Researcher: The target is the esterase HI_1161 from Actinomycetes, possibly just one domain of it, and the binder is a 116-residue nanobody, numbered sequentially along its chain.

Target sequence: MIDATALPPSSLHEKLGIEITRASAAEVVGSMPVVGNTQPAGLLHGGATAALVEGLASLAAWLHAQPERVAVGVDLNLTHLRPVVSGRVMGRAVPVHLGNGTTVHTVEVHDEEGRLTAVGRLTSRLVAPPGMITSSVCGR

Starting nanobody: EVQLVESGGGQVETGGSLRLSCQASGSSFSVYVMAWFRQRPGKEREFVATISGDGSSTTYGSSVKGRFTISRDNAKSTVYLQMNSLKPEDTAVYYCYAFWMFYFSWGQGTQVTVSS

This is the structural model for those sequences.
């Protein structure tokens, strides 16, 4: 578990109002307001939910990959189940698969009444840290 | 951007010990993975040790495992490399390295020379 307040800022997360409240390799939890993130009919925009899902799953994958590697998202899948018109949504990212070169995380998104509003999946590839010529960090 | 300054290098006899320090500047030190690499004469830069942001996970290169210890003090924004039982083969320029996602920085290096 890391202190979520120590995370470097992300301009997209700031624009969307995403707040991370728990952060570990086993679980990342965050929330996002509906206000400011709506589609023309006043419902939470599906693209904003996708950004929340990717952000939480990417952080979980990063926390798993350190210290030897970084995680790069390669596929994002998201299914919208219920519209949301107000309040905040909460996402919880957890690992499904932690392979040697590939990770898969799922994210469930709930409204303030605890109803499931979306489910997502992020597939990430584990690669060498930036600035390295080869994958020679710790021999992996 | 994080900036890294190594210190503690020098000359030491075989079997001796030396402690390297790397002072980081900038914010968010505790989220950065910190590492030590070295470049031996005529060789490519090679991995020595790495430590997770909170210090809970460490990994060592096979040639130094059991002899070297990486640690960090997040309150001082500093990472250390304790090098014990030094051998002539440990002679190298030692570099501090930090990364977070795709941001990274290298120090300028400090020379360690292990004499016979």
């Amino acid at each position: 578990m890391i202190d979520a307040t120590a995370l470097p800022p992300s301009s997209l997360h700031e624009k969307l109002g995403i707040e991370i409240t728990r952060a570990s390799a086993a679980e990342v939890v965050g929330s996002m307001p509906v206000v400011g993130n709506t589609q023309p009919a006043g419902l939470l925009h599906g693209g904003a939910t996708a950004a929340l899902v990717e952000g939480l799953a990417s952080l979980a994958a990063w926390l798993h990959a350190q210290p030897e590697r970084v995680a790069v998202g390669v596929d994002l899948n998201l299914t919208h189940l219920r519209p949301v018109v107000s309040g905040r949504v909460m996402g919880r990212a957890v690992p499904v698969h932690l392979g040697n070169g590939t990770t898969v995380h799922t994210v469930e998104v709930h409204d303030e009444e605890g109803r499931l509003t979306a489910v997502g999946r992020l597939t990430s590839r584990l690669v060498a840290p930036p600035g390295m010529i080869t994958s020679s960090v710790c021999g992996r | 951007e994080v900036q890294l300054v190594e210190s503690g290098g020098g000359q030491v006899e075989t079997g001796g010990s030396l402690r390297l320090s790397c002072q980081a500047s900038g914010s968010s030190f505790s989220v950065y993975v910190m590492a030590w690499f070295r470049q031996r004469p005529g060789k490519e830069r090679e991995f020595v040790a790495t430590i997770s942001g909170d210090g809970s996970s460490t990994t060592y290169g096979s040639s130094v495992k059991g002899r070297f210890t990486i640690s960090r003090d997040n309150a001082k924004s500093t990472v250390y490399l304790q090098m014990n039982s030094l051998k002539p083969e440990d002679t190298a320029v030692y570099y501090c390295y930090a990364f977070w996602m795709f941001y990274f920085s290298w120090g300028q290096g400090t020379q360690v020379t292990v004499s016979s």

What does the site look like?

Modeller: It takes in the target's N-terminal stretch around A6, L7 and P8, a helix bearing L59 and W62, the loop from Q66 to E68, strand residues V70 and V72, and a C-terminal segment around P130. Much of it is nonpolar. All the structures and binding effects we discuss are computed, not measured.

Researcher: My colleague thinks S28G, in CDR1, binds more poorly than the starting design. Is that so?

Modeller: Yes, the prediction agrees. Binder S28 hydrogen-bonds to the backbone of target A6. Glycine has no hydroxyl and may loosen the loop, but the variant has no reliable pose to confirm that.

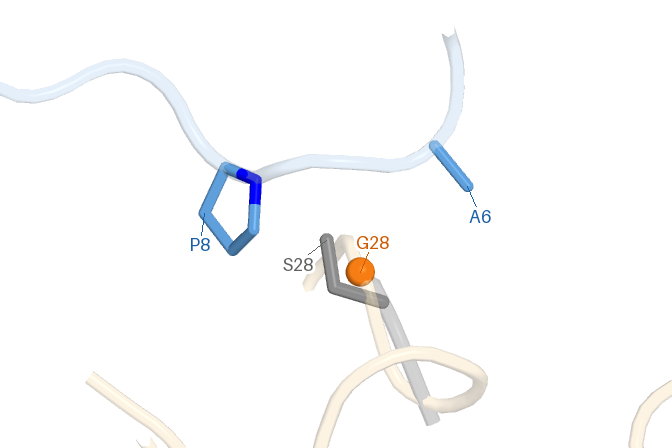
S28G near target A6 and P8, with the old side chain gray, the new one orange and target residues blue. Dashes in these pictures mark polar contacts in a single prediction; some don't hold up in repeat predictions, and the text doesn't count them.

Researcher: Would V33H, also in CDR1, bind better or worse?

Modeller: Far worse, as modelled. Binder V33 rests against target W62, Q66 and P67. The variant cannot be placed with confidence, so I can only infer that a larger, polar ring suits this spot poorly.

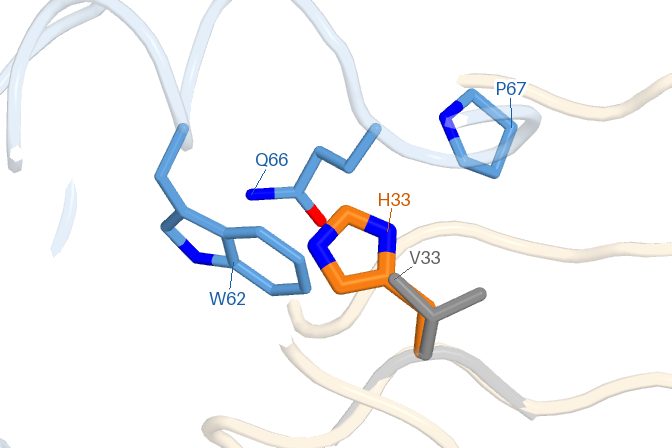
V33H laid onto the earlier design's pose, with target W62, Q66 and P67.

Researcher: Could S28T weaken the interaction?

Modeller: Yes, it is predicted to, and again the pose is uncertain. Threonine retains a hydroxyl, so that group alone seems insufficient. Serine's particular size and shape may matter for reaching target A6.

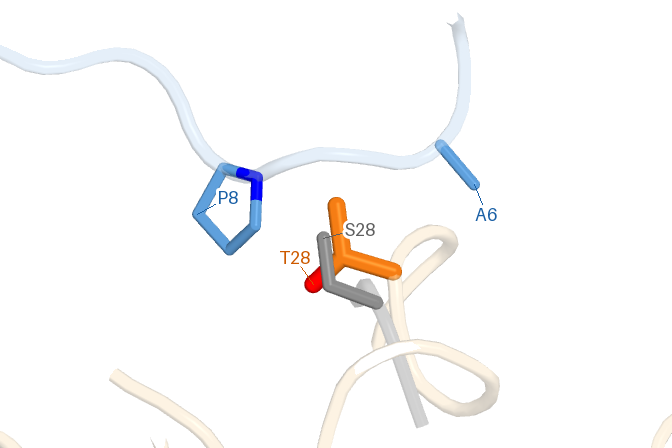
S28T beside target A6 and P8.

Researcher: Is G53I, in CDR2, a stronger binder?

Modeller: Yes, it is predicted to be stronger. Glycine offers only a backbone hydrogen bond to target Q66. Isoleucine keeps it and adds packing against target I2, W62 and Q66, probably covering nonpolar surface that glycine leaves open. Binder S52 also gains contact with target P67, and binder W100 with target L59. This variant becomes the parent sequence.

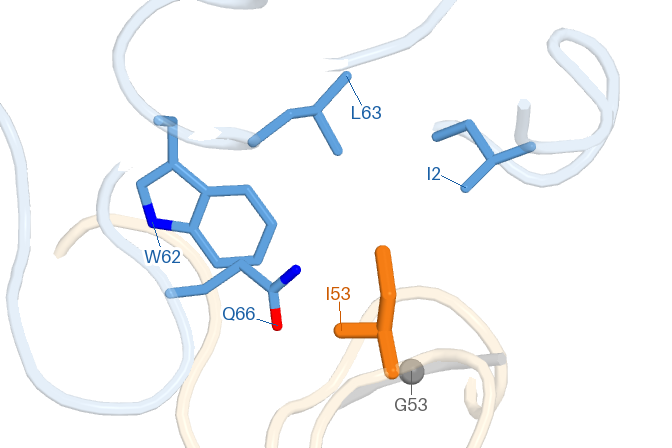
G53I among target I2, W62, L63 and Q66.

Researcher: Does V31M, in CDR1, improve recognition?

Modeller: No, predicted recognition is about the same, so valine stays. It touches target A6 and P8, while methionine also reaches I2, L7 and W62. However, binder M101 loses target L59, which may offset the gain.

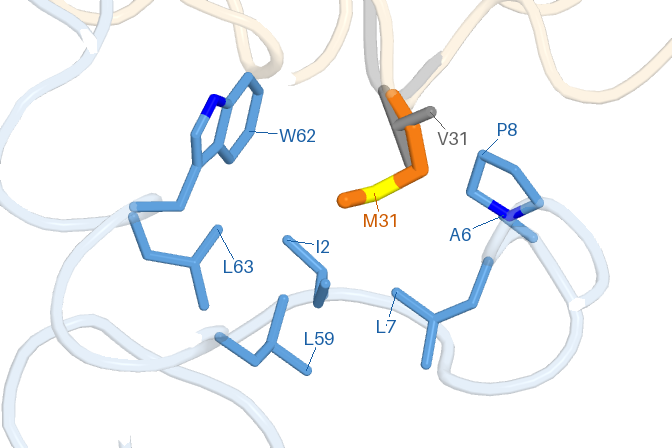
V31M with target I2, A6, L7, P8, L59, W62 and L63.

Researcher: My colleague expects I53M to bind more poorly than the parent sequence. Do you?

Modeller: Yes, much more poorly in the prediction. Methionine keeps the contacts with target W62 and Q66, including the backbone bond, but loses I2. Binder S28 also loses its bond to target A6, and binder W100 its contact with target L59. Isoleucine's compact, branched shape seems to matter beyond its hydrophobicity.

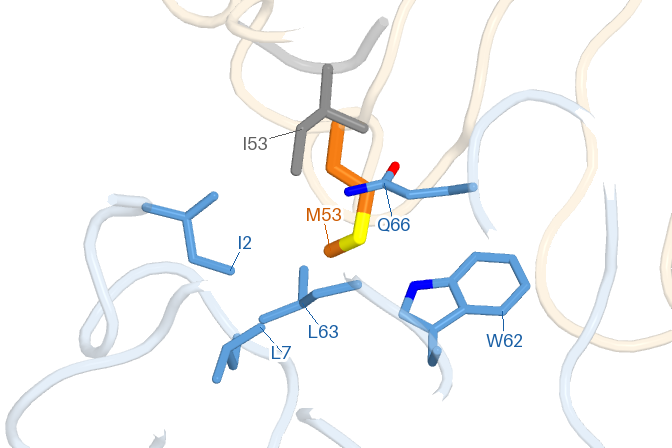
I53M with target I2, L7, W62, L63 and Q66.

Researcher: Would M101I, in CDR3, bind better or worse?

Modeller: Worse, by the computation. Binder M101 lies against L59 and W62 on the target helix, whereas isoleucine touches only W62. Here a long, flexible chain probably reaches surface that a branched one cannot.

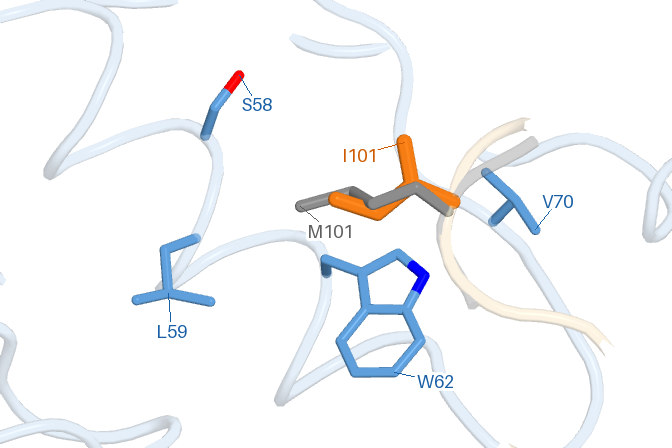
M101I near target S58, L59, W62 and V70.

Researcher: Could V33T weaken binding?

Modeller: Yes, a large loss is expected. Threonine holds on to target P67 but gives up W62 and Q66, and the bond from binder S28 to target A6 disappears. Threonine is shaped much like valine, which suggests that this position needs nonpolar character.

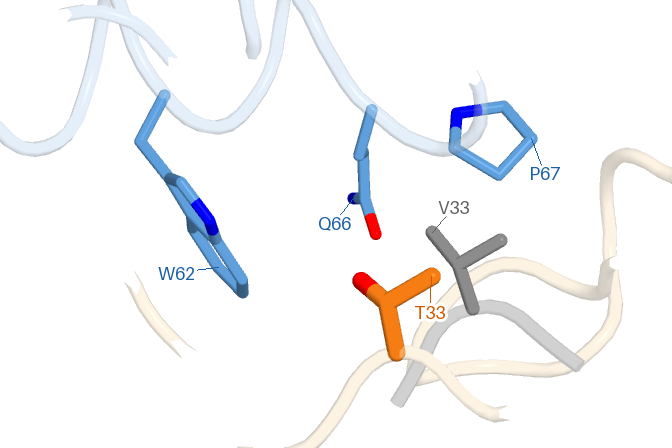
V33T against target W62, Q66 and P67.

Researcher: Is S30Y, in CDR1, a stronger binder?

Modeller: No, it is modelled as weaker. Serine only grazes target A6. Tyrosine settles against it, but binder V31 loses its own contact with A6, so the ring may simply displace a useful neighbour.

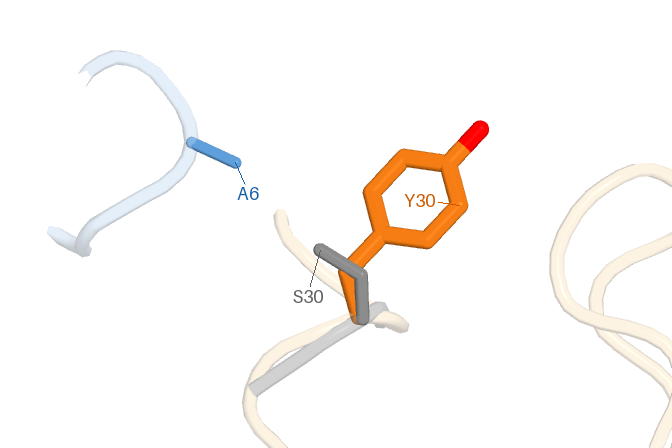
S30Y next to target A6.

Researcher: Does F102Y, in CDR3, improve recognition?

Modeller: No, computed recognition is unaffected, and phenylalanine stays. Both rings cover target V70 and V72. The added hydroxyl appears to be tolerated without finding a partner.

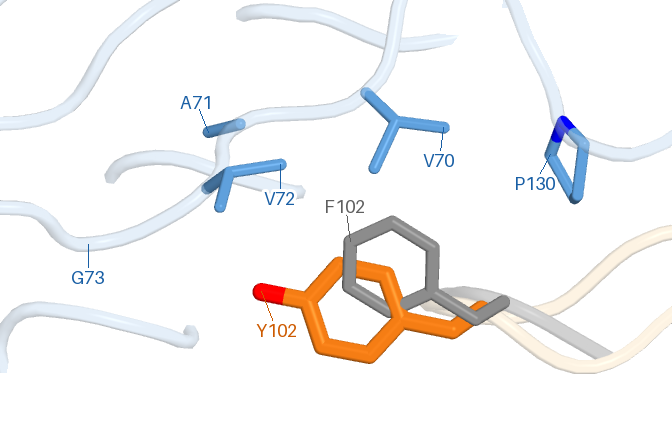
F102Y with target V70, A71, V72, G73 and P130.

Researcher: Is my colleague right that S52T, in CDR2, binds more poorly?

Modeller: Yes, predicted binding falls sharply. Serine touches target P67, and threonine adds Q66. Elsewhere, though, binder S28 and V31 lose target A6, and binder W100 loses target L59. The extra methyl may shift how the whole nanobody sits.

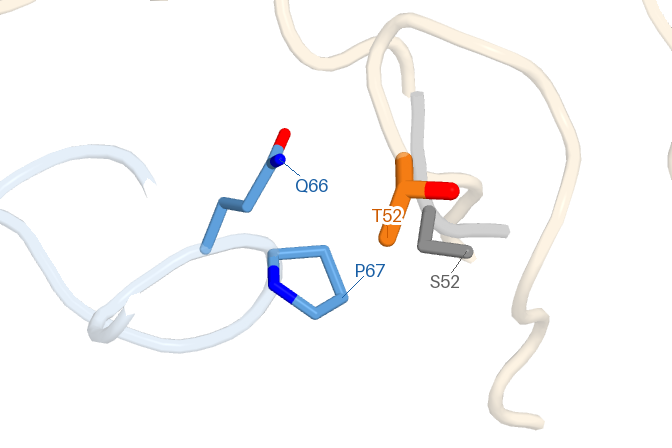
S52T beside target Q66 and P67.

Researcher: Would S52G bind better or worse?

Modeller: Neither, it is predicted to be about the same, so serine remains. Glycine hardly reaches target Q66 and P67, but binder S57 picks up P67 and may compensate. Position 52 seems to tolerate less bulk more readily than more.

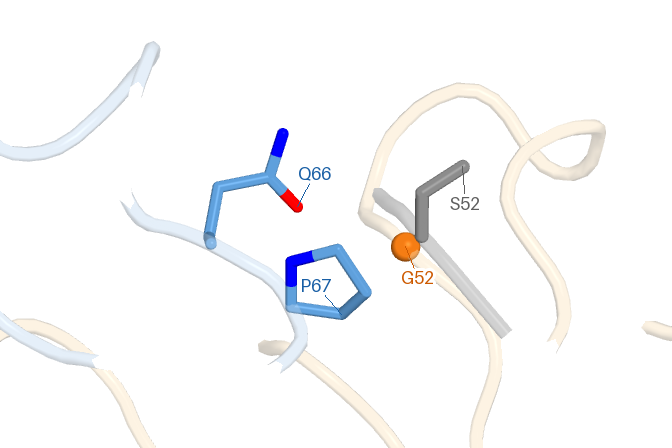
S52G beside target Q66 and P67.

Researcher: Could W100F, in CDR3, weaken the interaction?

Modeller: Unlikely, as it is predicted to strengthen it. Both side chains meet target L7, P8, L59 and W62, so the contacts don't explain the gain. Perhaps the smaller ring fits more comfortably between the N-terminal stretch and the helix. W100F joins G53I in the parent sequence.

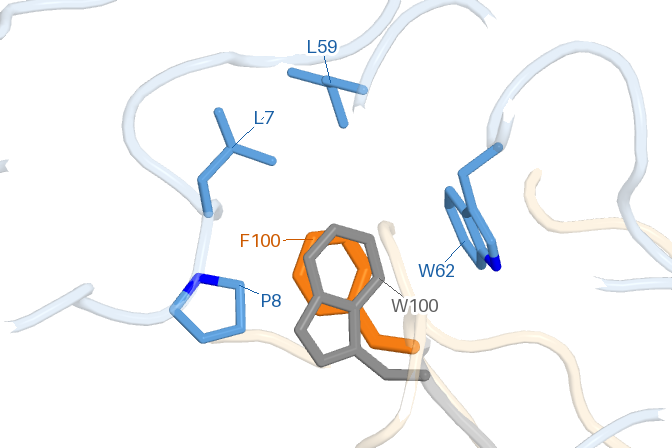
W100F among target L7, P8, L59 and W62.

Researcher: Is F104H, in CDR3, a stronger binder?

Modeller: No, it is computed to be equivalent and is not kept. Phenylalanine lies on target P130 and G131, and histidine on P130 alone. A ring against the proline may be enough, even a polar one.

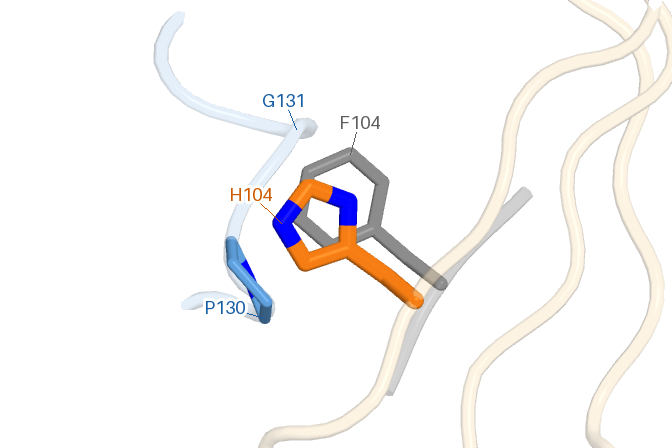
F104H near target P130 and G131.

Researcher: Does V33F improve recognition?

Modeller: No, predicted recognition is far worse, and no dependable pose emerges. Phenylalanine is nonpolar but probably too large for valine's place against target W62, Q66 and P67. Together with histidine and threonine, it suggests that both size and polarity are constrained here.

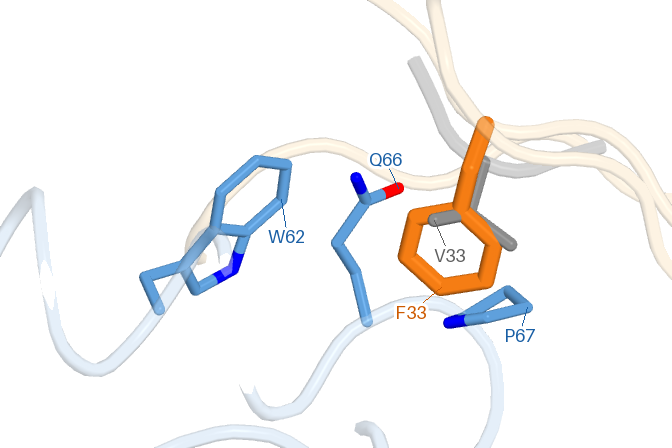
V33F with target W62, Q66 and P67.

Researcher: My colleague suspects that Y103L, in CDR3, binds more poorly. What is your view?

Modeller: No, it is predicted to bind more strongly. Tyrosine makes no consistent contact, whereas leucine meets target P8, a natural partner for an aliphatic side chain. That apparently outweighs binder F99 losing target W62. The parent sequence is now G53I/W100F/Y103L.

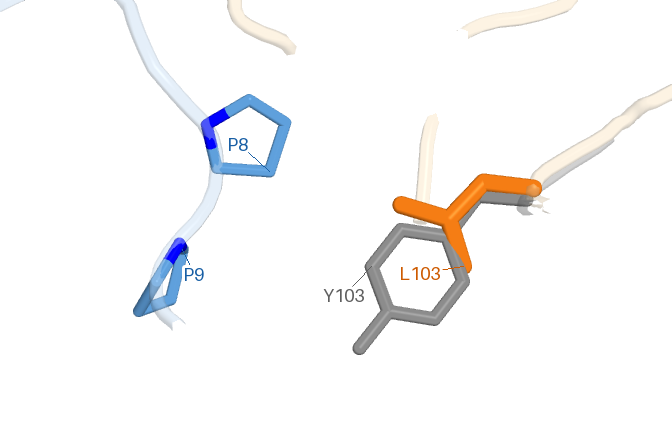
Y103L near target P8 and P9.

Researcher: On this parent sequence, would S52G bind better or worse?

Modeller: Again about the same in the model, and serine is retained. Glycine largely lets go of target P67, and binder S57 steps in as before. Binder V31 gains target L7, while binder T59 loses its hydrogen bond to target E68. These shifts may cancel out.

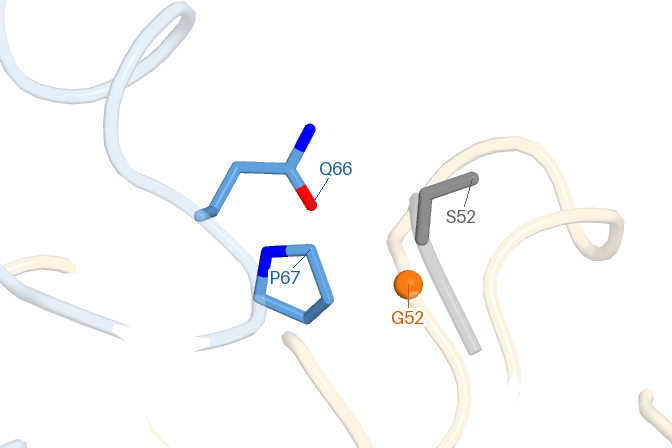
S52G in the updated parent sequence, with target Q66 and P67.

Researcher: Could T50L, in CDR2, weaken binding?

Modeller: Unlikely, since the prediction is for stronger binding. Threonine touches target P67, and leucine extends to E68 as well. Binder V31 gains target L7, binder M101 gains target L59, and framework F47 of the binder meets target V137. The larger nonpolar side chain may seat the whole interface more snugly, and it is carried forward.

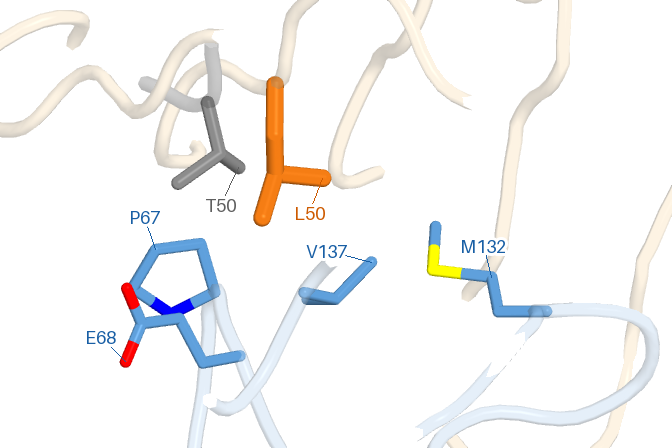
T50L with target P67, E68, M132 and V137.

Researcher: Which design is best overall?

Modeller: T50L/G53I/W100F/Y103L. It is predicted to bind far better than the starting design, and its modelled interface is confident.

Final sequence: EVQLVESGGGQVETGGSLRLSCQASGSSFSVYVMAWFRQRPGKEREFVALISIDGSSTTYGSSVKGRFTISRDNAKSTVYLQMNSLKPEDTAVYYCYAFFMFLFSWGQGTQVTVSS

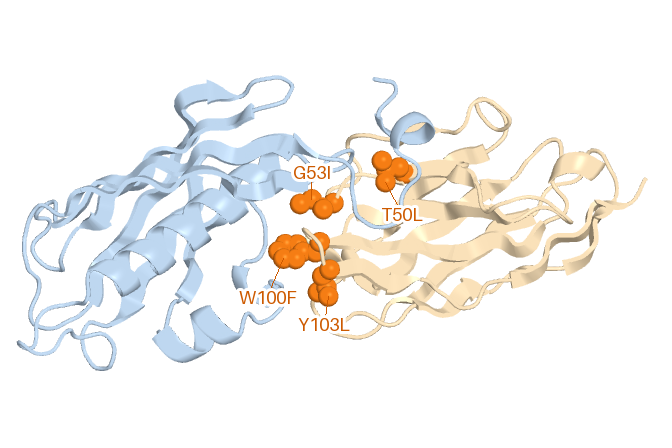
The whole final complex, with the target pale blue, the binder pale orange and the side chains that differ from the start as orange spheres.

Researcher: So what does this target want from a binder?

Modeller: The predictions favor nonpolar side chains closely matched to the available space. In the binder's CDR3, that means phenylalanine at 100 against target L7, P8, L59 and W62, methionine at 101 along the helix, an aromatic ring at 102 over target V70 and V72, and leucine at 103 against target P8. At 104, either phenylalanine or histidine serves against target P130.

Around the target's Q66 to E68 loop, they favor binder valine at 33, leucine at 50, serine or glycine at 52, and isoleucine at 53, whose backbone bonds to target Q66. Serine is preferred at binder 28, bonding to the backbone of target A6. Binder F37, F47, Y97 and F99 engage the target's C-terminal segment, and binder T59 bonds to target E68, though none of these is tested by substitution.

The predictions argue against bulk or polarity at binder position 33, glycine or threonine at 28, tyrosine at 30, threonine at 52, methionine at 53 and isoleucine at 101. A new local contact is no guarantee of a gain, especially when the binder gives up its hold on target A6 or L59 elsewhere.